# Nanobody changes against a bacterial heavy metal sensor histidine kinase

Target, a bacterial heavy metal sensor signal transduction histidine kinase: MQKLTIQWQRLLNDKNQTCPRCSETGETVNTGVLKLKNALAELGIEVELIQKAIDFSVFENNPLQSNSILINGKLLEDWIGGETGKSKCCDVCGDSECRTISFGENTFESIPENLIIKAGLLAAAELIEN

Starting nanobody, numbered sequentially: QVQLVESGGGLVQAGGSLRLSCAASGLTLSTYTVGWFRQAPGKEREFVAAIEGDVFTYYADSVKGRFTISRDNSKNTQYLQMNSLKPEDTAVYYCAAGRWVNPFRPEYYDYWGQGTQVTVSS

Predicted structure:
């Protein structure tokens, strides 16, 4: 059975708190992955969700790793032809800026479910090719 | 059975270059954090470089600008390109992989290779 691995990571502080944009993305990741699991099961593709907490040492080194989604190791933005950006973040992140995604004429601080599903389907198509 | 096998070590003159390889079997590197650590005789194992997915890279200050970590997912192999080598880079270099890890500390890596010796002569 071929595997589609979706990894979402976000900063958690020492109080296990994350920023609102990450919380919203967590909700859309869960619903989007469930839909992908159901849709792809009939094609012999197993969808695995990995949720990873990164700490401040990782965040300070690369703030844009927080709230990123990797599908089989490749960024969601790269699957759909979008771009990574940044915007002013919340108190959890201190003075750092946090990840955004631009796609078409829109910029998103939280990753919407439809982009997660789109990226997952594009990655699934690549698996079927092989 | 997970295996990580390093290769590419050897003896090189100061200022030279080497490329280390880490070939994996029993796991798919693209979904792991892959790190390189090194240990000189009588010293503790120290962080060198790490890569998360195809995207996020990290380097120790002592190697930044000289070493480049990369990955070839089609060969399930990770590389460490080491340029401008110095005698102080002499060490055994270890490849490591983990899934739920902080990339800087060895306790967060689950799988380790046996190491490959790099010796830089003056």
């Amino acid at each position: 059975m071929q595997k589609l691995t979706i990894q979402w990571q976000r900063l958690l502080n020492d109080k296990n708190q994350t920023c609102p944009r990450c919380s919203e993305t967590g909700e859309t990741v869960n619903t989007g992955v469930l839909k992908l699991k159901n849709a792809l099961a009939e094609l012999g593709i197993e969808v695995e969700l990995i949720q990873k907490a990164i700490d401040f040492s990782v965040f300070e080194n690369n703030p844009l790793q927080s709230n990123s989604i990797l599908i089989n190791g490749k960024l969601l933005e790269d699957w759909i032809g979008g771009e990574t950006g940044k915007s002013k973040c919340c108190d959890v992140c201190g003075d750092s800026e946090c990840r955004t995604i631009s796609f078409g004429e829109n910029t998103f601080e939280s990753i919407p479910e439809n982009l997660i599903i789109k990226a997952g389907l594009l990655a699934a198509a690549e698996l079927i090719e092989n | 059975q997970v295996q990580l096998v390093e290769s590419g070590g050897g003896l090189v003159q100061a200022g030279g270059s080497l490329r280390l390889s880490c070939a994996a079997s029993g796991l798919t590197l693209s979904t792991y954090t892959v790190g390189w650590f090194r240990q000189a005789p009588g010293k503790e194992r120290e962080f060198v470089a790490a890569i998360e997915g195809d995207v996020f890279t990290y380097y120790a200050d002592s190697v930044k600008g000289r070493f480049t970590i990369s990955r070839d997912n089609s060969k399930n192999t990770q590389y460490l390109q080491m340029n401008s080598l110095k005698p102080e880079d002499t060490a055994v270099y270890y490849c490591a992989a983990g899934r739920w890890v902080n990339p800087f500390r060895p306790e967060y890596y689950d799988y380790w290779g046996q190491g490959t010796q790099v010796t830089v002569s003056s």

All structures and binding effects here are computed estimates that only experiments could confirm.

## p.Glu52Asn

The takeaway for p.Glu52Asn is that predicted binding deteriorates against the starting design, our reference. In CDR2, Glu52 hydrogen-bonds to target Gln7 and forms a salt bridge with target Lys52. Shorter, neutral asparagine cannot supply that charge pairing, which may be why the mutant cannot be placed reliably.

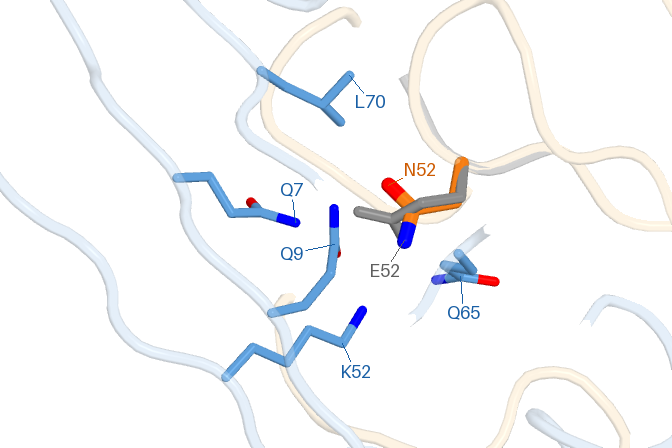
p.Glu52Asn on the reference pose near target Gln7 and Lys52, with the old side chain gray, the new orange and the target blue. The close-ups each come from a single predicted structure, whose polar contacts are dashed; the text follows the consensus of the predictions, so the two can differ.

## p.Tyr58Arg

In simulations, p.Tyr58Arg is predicted to bind less favorably than the reference. The CDR2 tyrosine lies against target Asn61 and Asn62 and hydrogen-bonds to target Gln65. The mutant's position is uncertain; flexible, charged arginine presumably substitutes poorly for a flat ring.

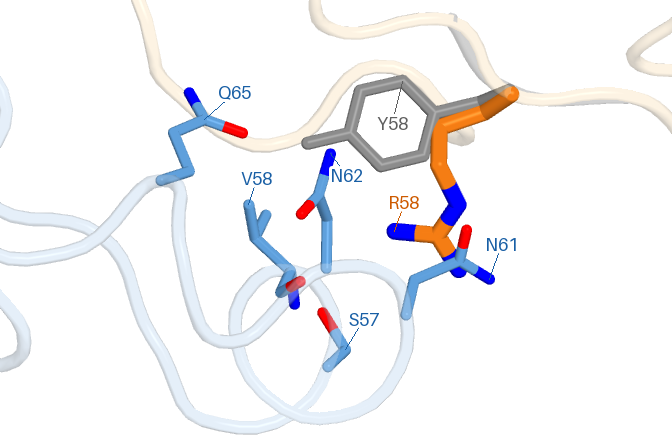
p.Tyr58Arg on the reference pose near target Asn61, Asn62 and Gln65.

## p.Phe104Leu

The p.Phe104Leu mutant is expected to bind worse. Phe104, in CDR3, rests on the target's helical Val58 and Asn61. Leucine yields no dependable model, suggesting that this patch needs the ring's breadth as well as its hydrophobicity.

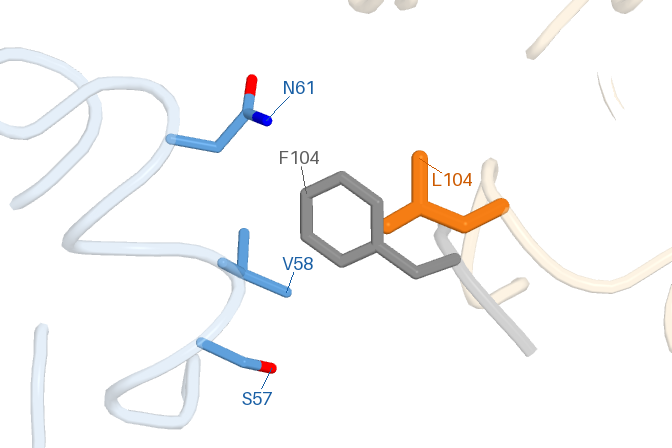
p.Phe104Leu beside target Ser57, Val58 and Asn61.

## p.Asp54Ile

The change is p.Asp54Ile, and impaired binding is predicted to follow. Asp54 in CDR2 makes a backbone-to-backbone hydrogen bond with target Gly73. Isoleucine could in principle keep it, so contacts alone don't explain the unresolved binding mode. A branched side chain may disfavor the loop's shape.

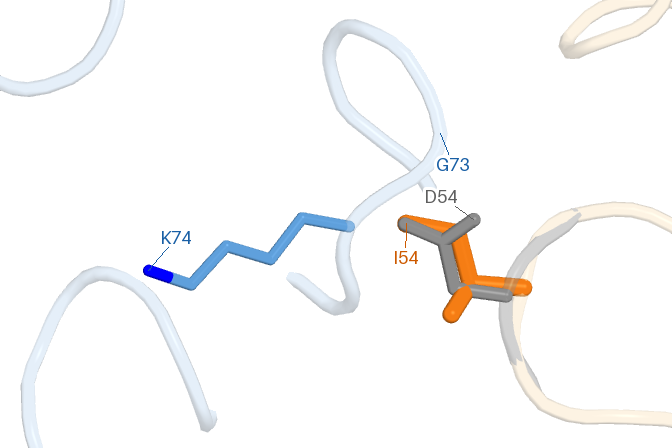
p.Asp54Ile beside target Gly73 and Lys74.

## p.Tyr58Phe and p.Pro103Gly

For p.Tyr58Phe with p.Pro103Gly, predicted binding goes down. Phenylalanine lacks the hydroxyl that presumably bonds to target Gln65, while glycine may loosen CDR3 where proline grazes target Val58. No clear arrangement emerges, and either change could be responsible.

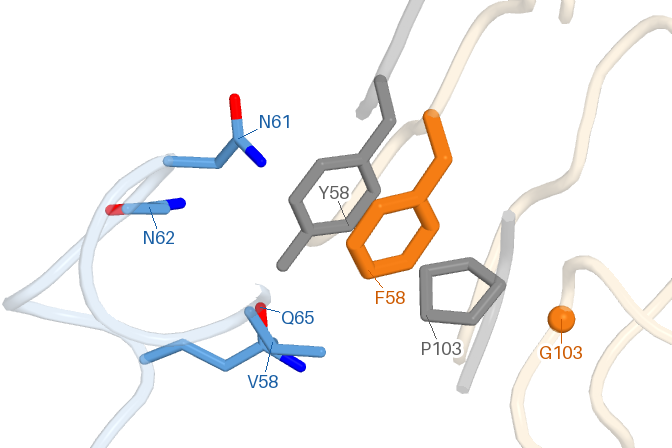
p.Tyr58Phe and p.Pro103Gly near target Val58, Asn61 and Gln65.

## p.Phe56Gln

With p.Phe56Gln, predicted binding deteriorates. The CDR2 ring sits against target Leu64, Gln65 and Ser68. Polar, flexible glutamine probably covers that surface poorly, and the mutant has no trustworthy placement.

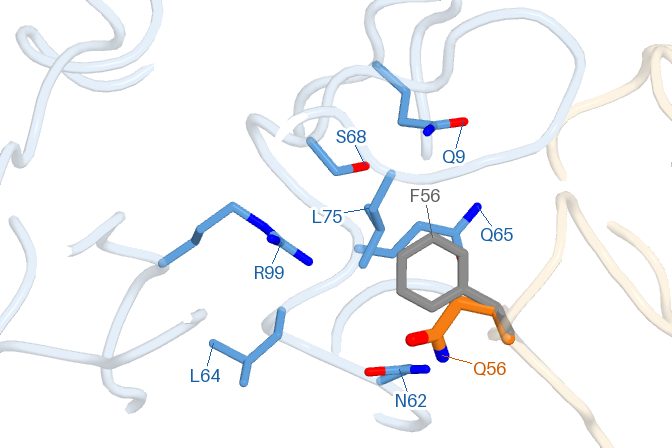
p.Phe56Gln on the reference pose near target Leu64, Gln65 and Ser68.

## p.Trp100Glu and p.Asn102Thr

In simulations, p.Trp100Glu with p.Asn102Thr is predicted to bind far more favorably, and becomes the reference. Glu100 only grazes target Lys52, as tryptophan did. Thr102 trades asparagine's hydrogen bond to target Asp55 and packing on target Val58 for light contact with these and target Ser57, which binder Phe104 now also meets. These contacts hardly explain so large a gain, and neither CDR3 change can be credited alone.

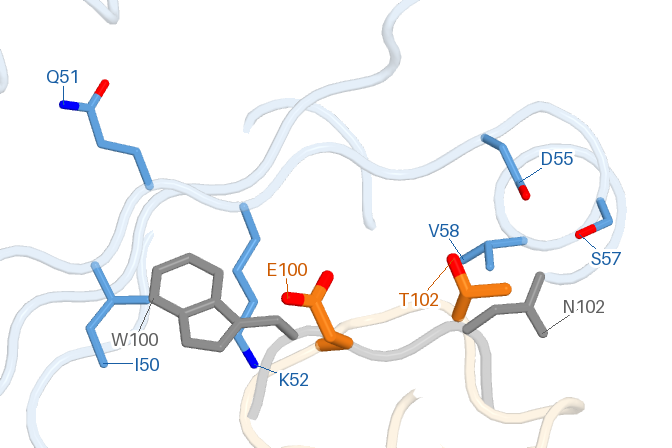
p.Trp100Glu and p.Asn102Thr near target Lys52, Asp55, Ser57 and Val58.

## p.Glu100Asn

The p.Glu100Asn mutant is expected to bind better, and is carried forward. Where glutamate brushed only target Lys52, asparagine lightly meets target Ile50, Gln51 and Lys52, and binder Glu52 gains packing against that lysine. A compact, neutral residue may let CDR3 settle closer to this strand.

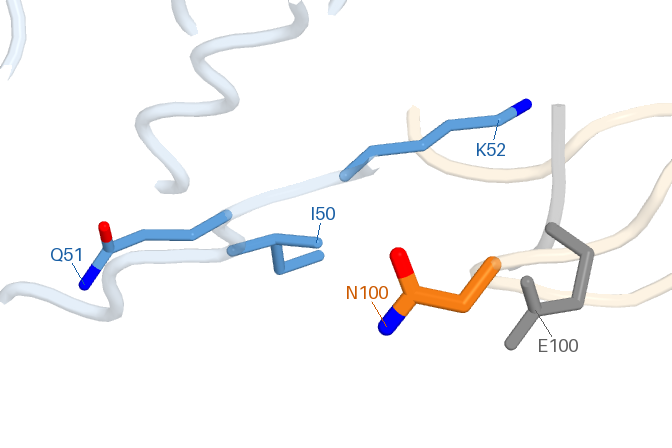
p.Glu100Asn beside target Ile50, Gln51 and Lys52.

## p.Tyr58Ser and p.Phe104Val

The changes are p.Tyr58Ser and p.Phe104Val, and the predicted result is impairment. Both rings lay against target Val58 and Asn61, with tyrosine also bonding to target Gln65. Neither replacement keeps a lasting contact, and binder Glu52 and Pro103 lose packing too. The smaller side chains seem unable to reach the helix, though their effects can't be separated.

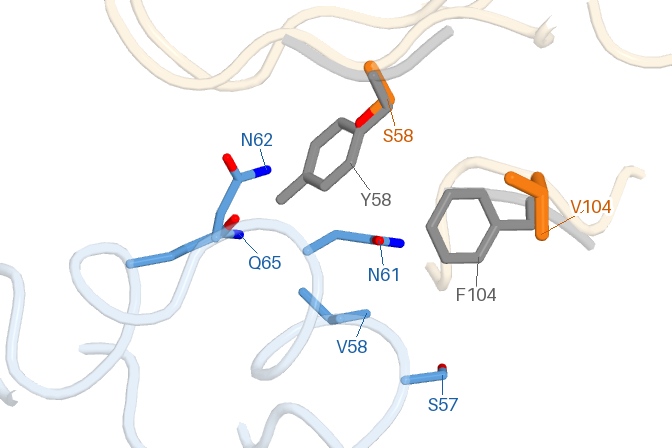
p.Tyr58Ser and p.Phe104Val near target Val58, Asn61 and Gln65.

## p.Gly53Ala

For p.Gly53Ala, predicted binding goes sharply down. This CDR2 glycine just skims target Leu70 and Gly73, yet adding a methyl group leaves the complex poorly defined. Perhaps space is tight, or the loop needs backbone angles that alanine resists.

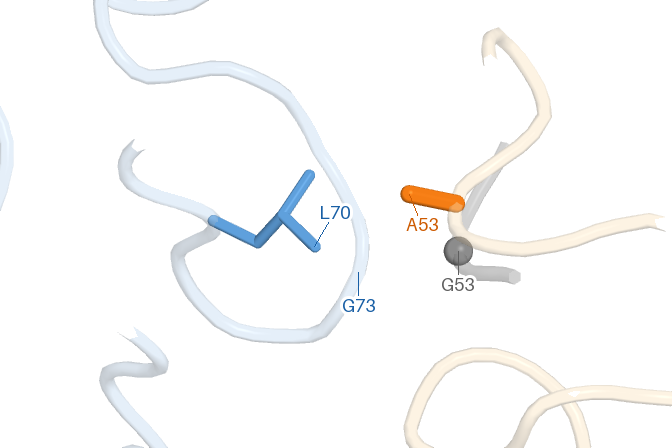
p.Gly53Ala beside target Leu70 and Gly73.

## p.Pro103Ser

With p.Pro103Ser, predicted binding improves, giving a new reference. Proline's packing on target Val58 gives way to a hydrogen bond with target Asp55, plausibly because serine offers donors that proline lacks. Elsewhere, binder Thr31 shifts from target Asn72 to Ile50, and binder Asp54 and Tyr58 gain packing. Binder Arg99 leaves Ile50, and binder Val101 loses a backbone bond to target Lys52, so a broader adjustment may contribute.

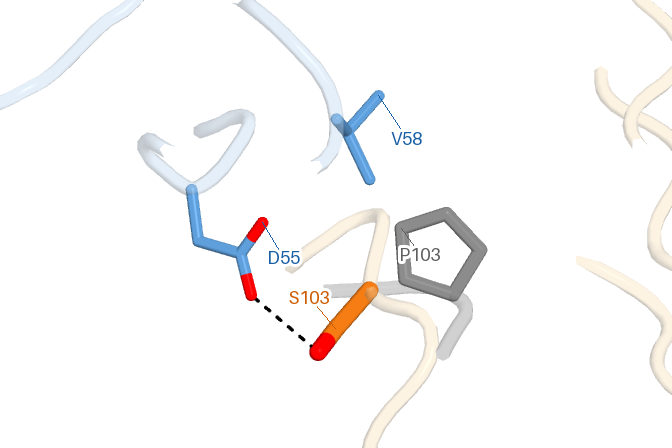
p.Pro103Ser near target Asp55 and Val58, with the old binder laid onto the new pose.

## p.Tyr58Trp and p.Thr102Asn

In simulations, p.Tyr58Trp with p.Thr102Asn is predicted to bind far less favorably. In the current reference, Thr102 makes backbone bonds with target Ala53 and Asp55, nestles against target Ile54 and Val58, and hydrogen-bonds to target Gln65. Asparagine merely brushes Asp55 and Val58. Tryptophan keeps packing on Val58 and Gln65 but loses tyrosine's hydrogen bond and its contacts with target Asn61 and Asn62. New contacts from binder Glu52 apparently cannot offset the combined losses.

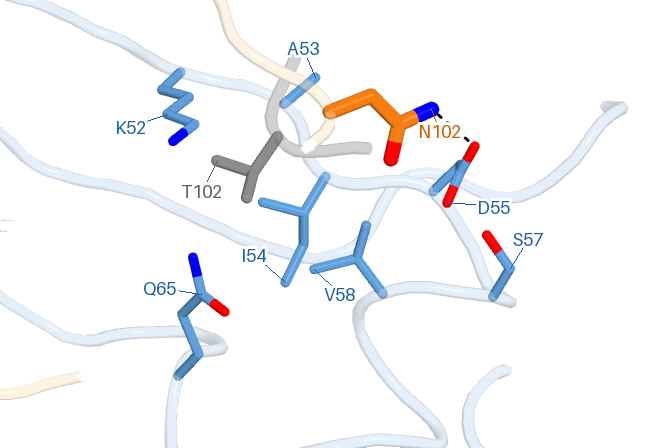
p.Thr102Asn near target Ala53, Ile54, Asp55, Val58 and Gln65.

## p.Tyr58Trp and p.Asn100Glu

The mutant combining p.Tyr58Trp and p.Asn100Glu is expected to bind worse. Glu100 preserves the backbone bond that Asn100 now makes with target Ala53. Tryptophan still covers target Val58, Asn61 and Gln65, but neither it nor binder Thr102 hydrogen-bonds to Gln65. That may matter, although glutamate also trailed asparagine earlier. The milder decline with Thr102 retained hints at threonine's value.

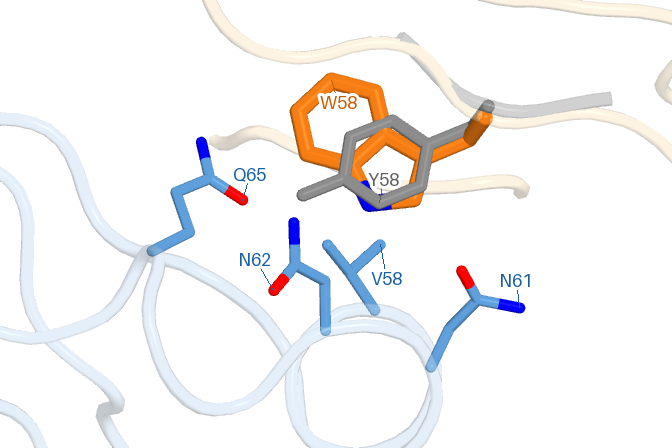
p.Tyr58Trp beside target Val58, Asn61, Asn62 and Gln65.

## p.Val55Lys

The change is p.Val55Lys, and severe impairment is predicted. Val55 in CDR2 sits against target Leu70 and Leu75, a hydrophobic patch that likely suits a long, charged side chain poorly. The mutant finds no convincing binding position.

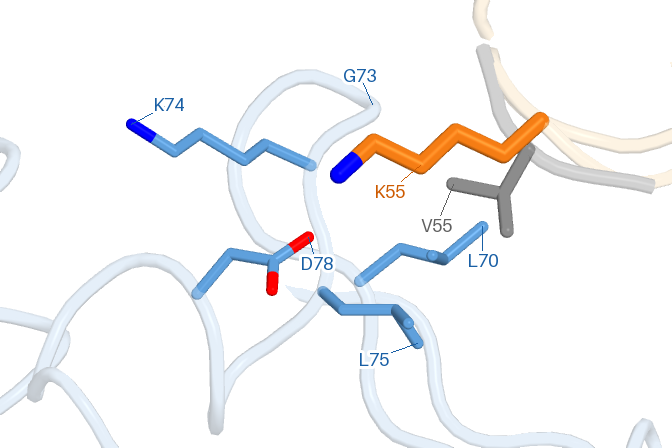
p.Val55Lys on the reference pose near target Leu70, Leu75 and Asp78.

## p.Val55Lys and p.Tyr58Trp

For p.Val55Lys with p.Tyr58Trp, predicted binding goes down, though less steeply than with lysine alone. Lys55 forms a salt bridge with target Asp78 but gives up valine's packing on both leucines. Again, neither Trp58 nor binder Thr102 hydrogen-bonds to target Gln65. The salt bridge seems insufficient compensation, and why tryptophan softens the loss is unclear.

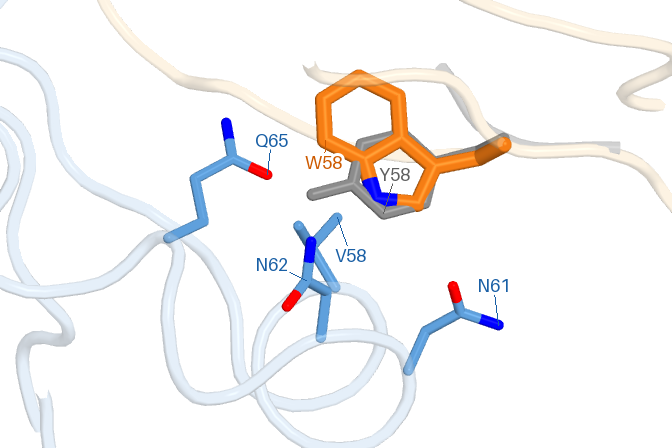
p.Tyr58Trp in this double mutant, beside target Val58, Asn61, Asn62 and Gln65.

## p.Phe56Ala and p.Tyr108Pro

With p.Phe56Ala and p.Tyr108Pro, predicted binding deteriorates greatly. Alanine removes the ring lying on target Gln65 and Ser68, while proline may distort CDR3 where tyrosine skims target Asp55. The complex cannot be modelled with confidence, and either change may contribute.

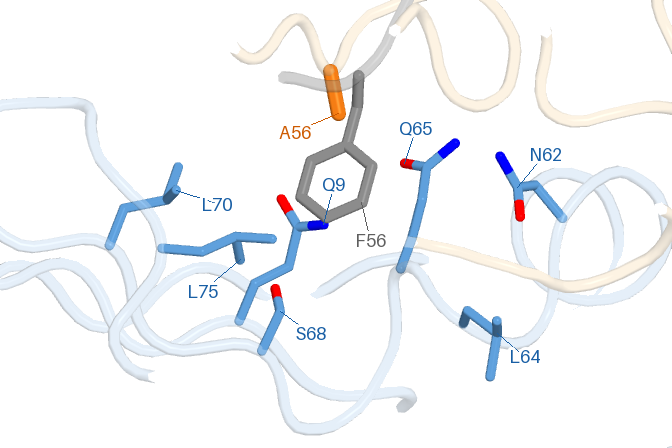
p.Phe56Ala near target Leu64, Gln65 and Ser68.

## The resulting design

The best design carries p.Trp100Asn, p.Asn102Thr and p.Pro103Ser, all in CDR3. It is predicted to bind far better than the start, with moderate confidence in its interface.

Its sequence: QVQLVESGGGLVQAGGSLRLSCAASGLTLSTYTVGWFRQAPGKEREFVAAIEGDVFTYYADSVKGRFTISRDNSKNTQYLQMNSLKPEDTAVYYCAAGRNVTSFRPEYYDYWGQGTQVTVSS

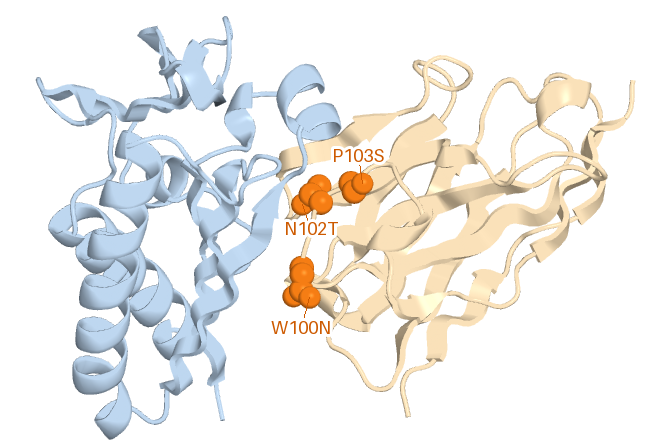
The final complex, with the target pale blue, the binder pale orange and the changed side chains as orange spheres.

## What this target wants

The predictions favor compact, neutral, polar residues in CDR3. Asn100 and Thr102 lay their backbone against target Ala53 and Asp55, Thr102 also bonds to target Gln65, and Ser103 bonds to Asp55.

Around the target's helical stretch, they favor aromatic rings: Phe104 against target Ser57, Val58 and Asn61, Phe56 against target Gln65 and Ser68, and Tyr58 with its hydrogen bond to Gln65. Every mutant replacing one of these is predicted to bind worse, although many carry a second change.

In the rest of CDR2, they favor acidic Glu52 opposite target Lys52, tiny Gly53, Asp54 beside target Gly73, and hydrophobic Val55 on target Leu70 and Leu75. They argue against removing the charge at binder position 52, adding bulk at 53, placing isoleucine at 54 or lysine at 55, and shrinking the aromatic side chains.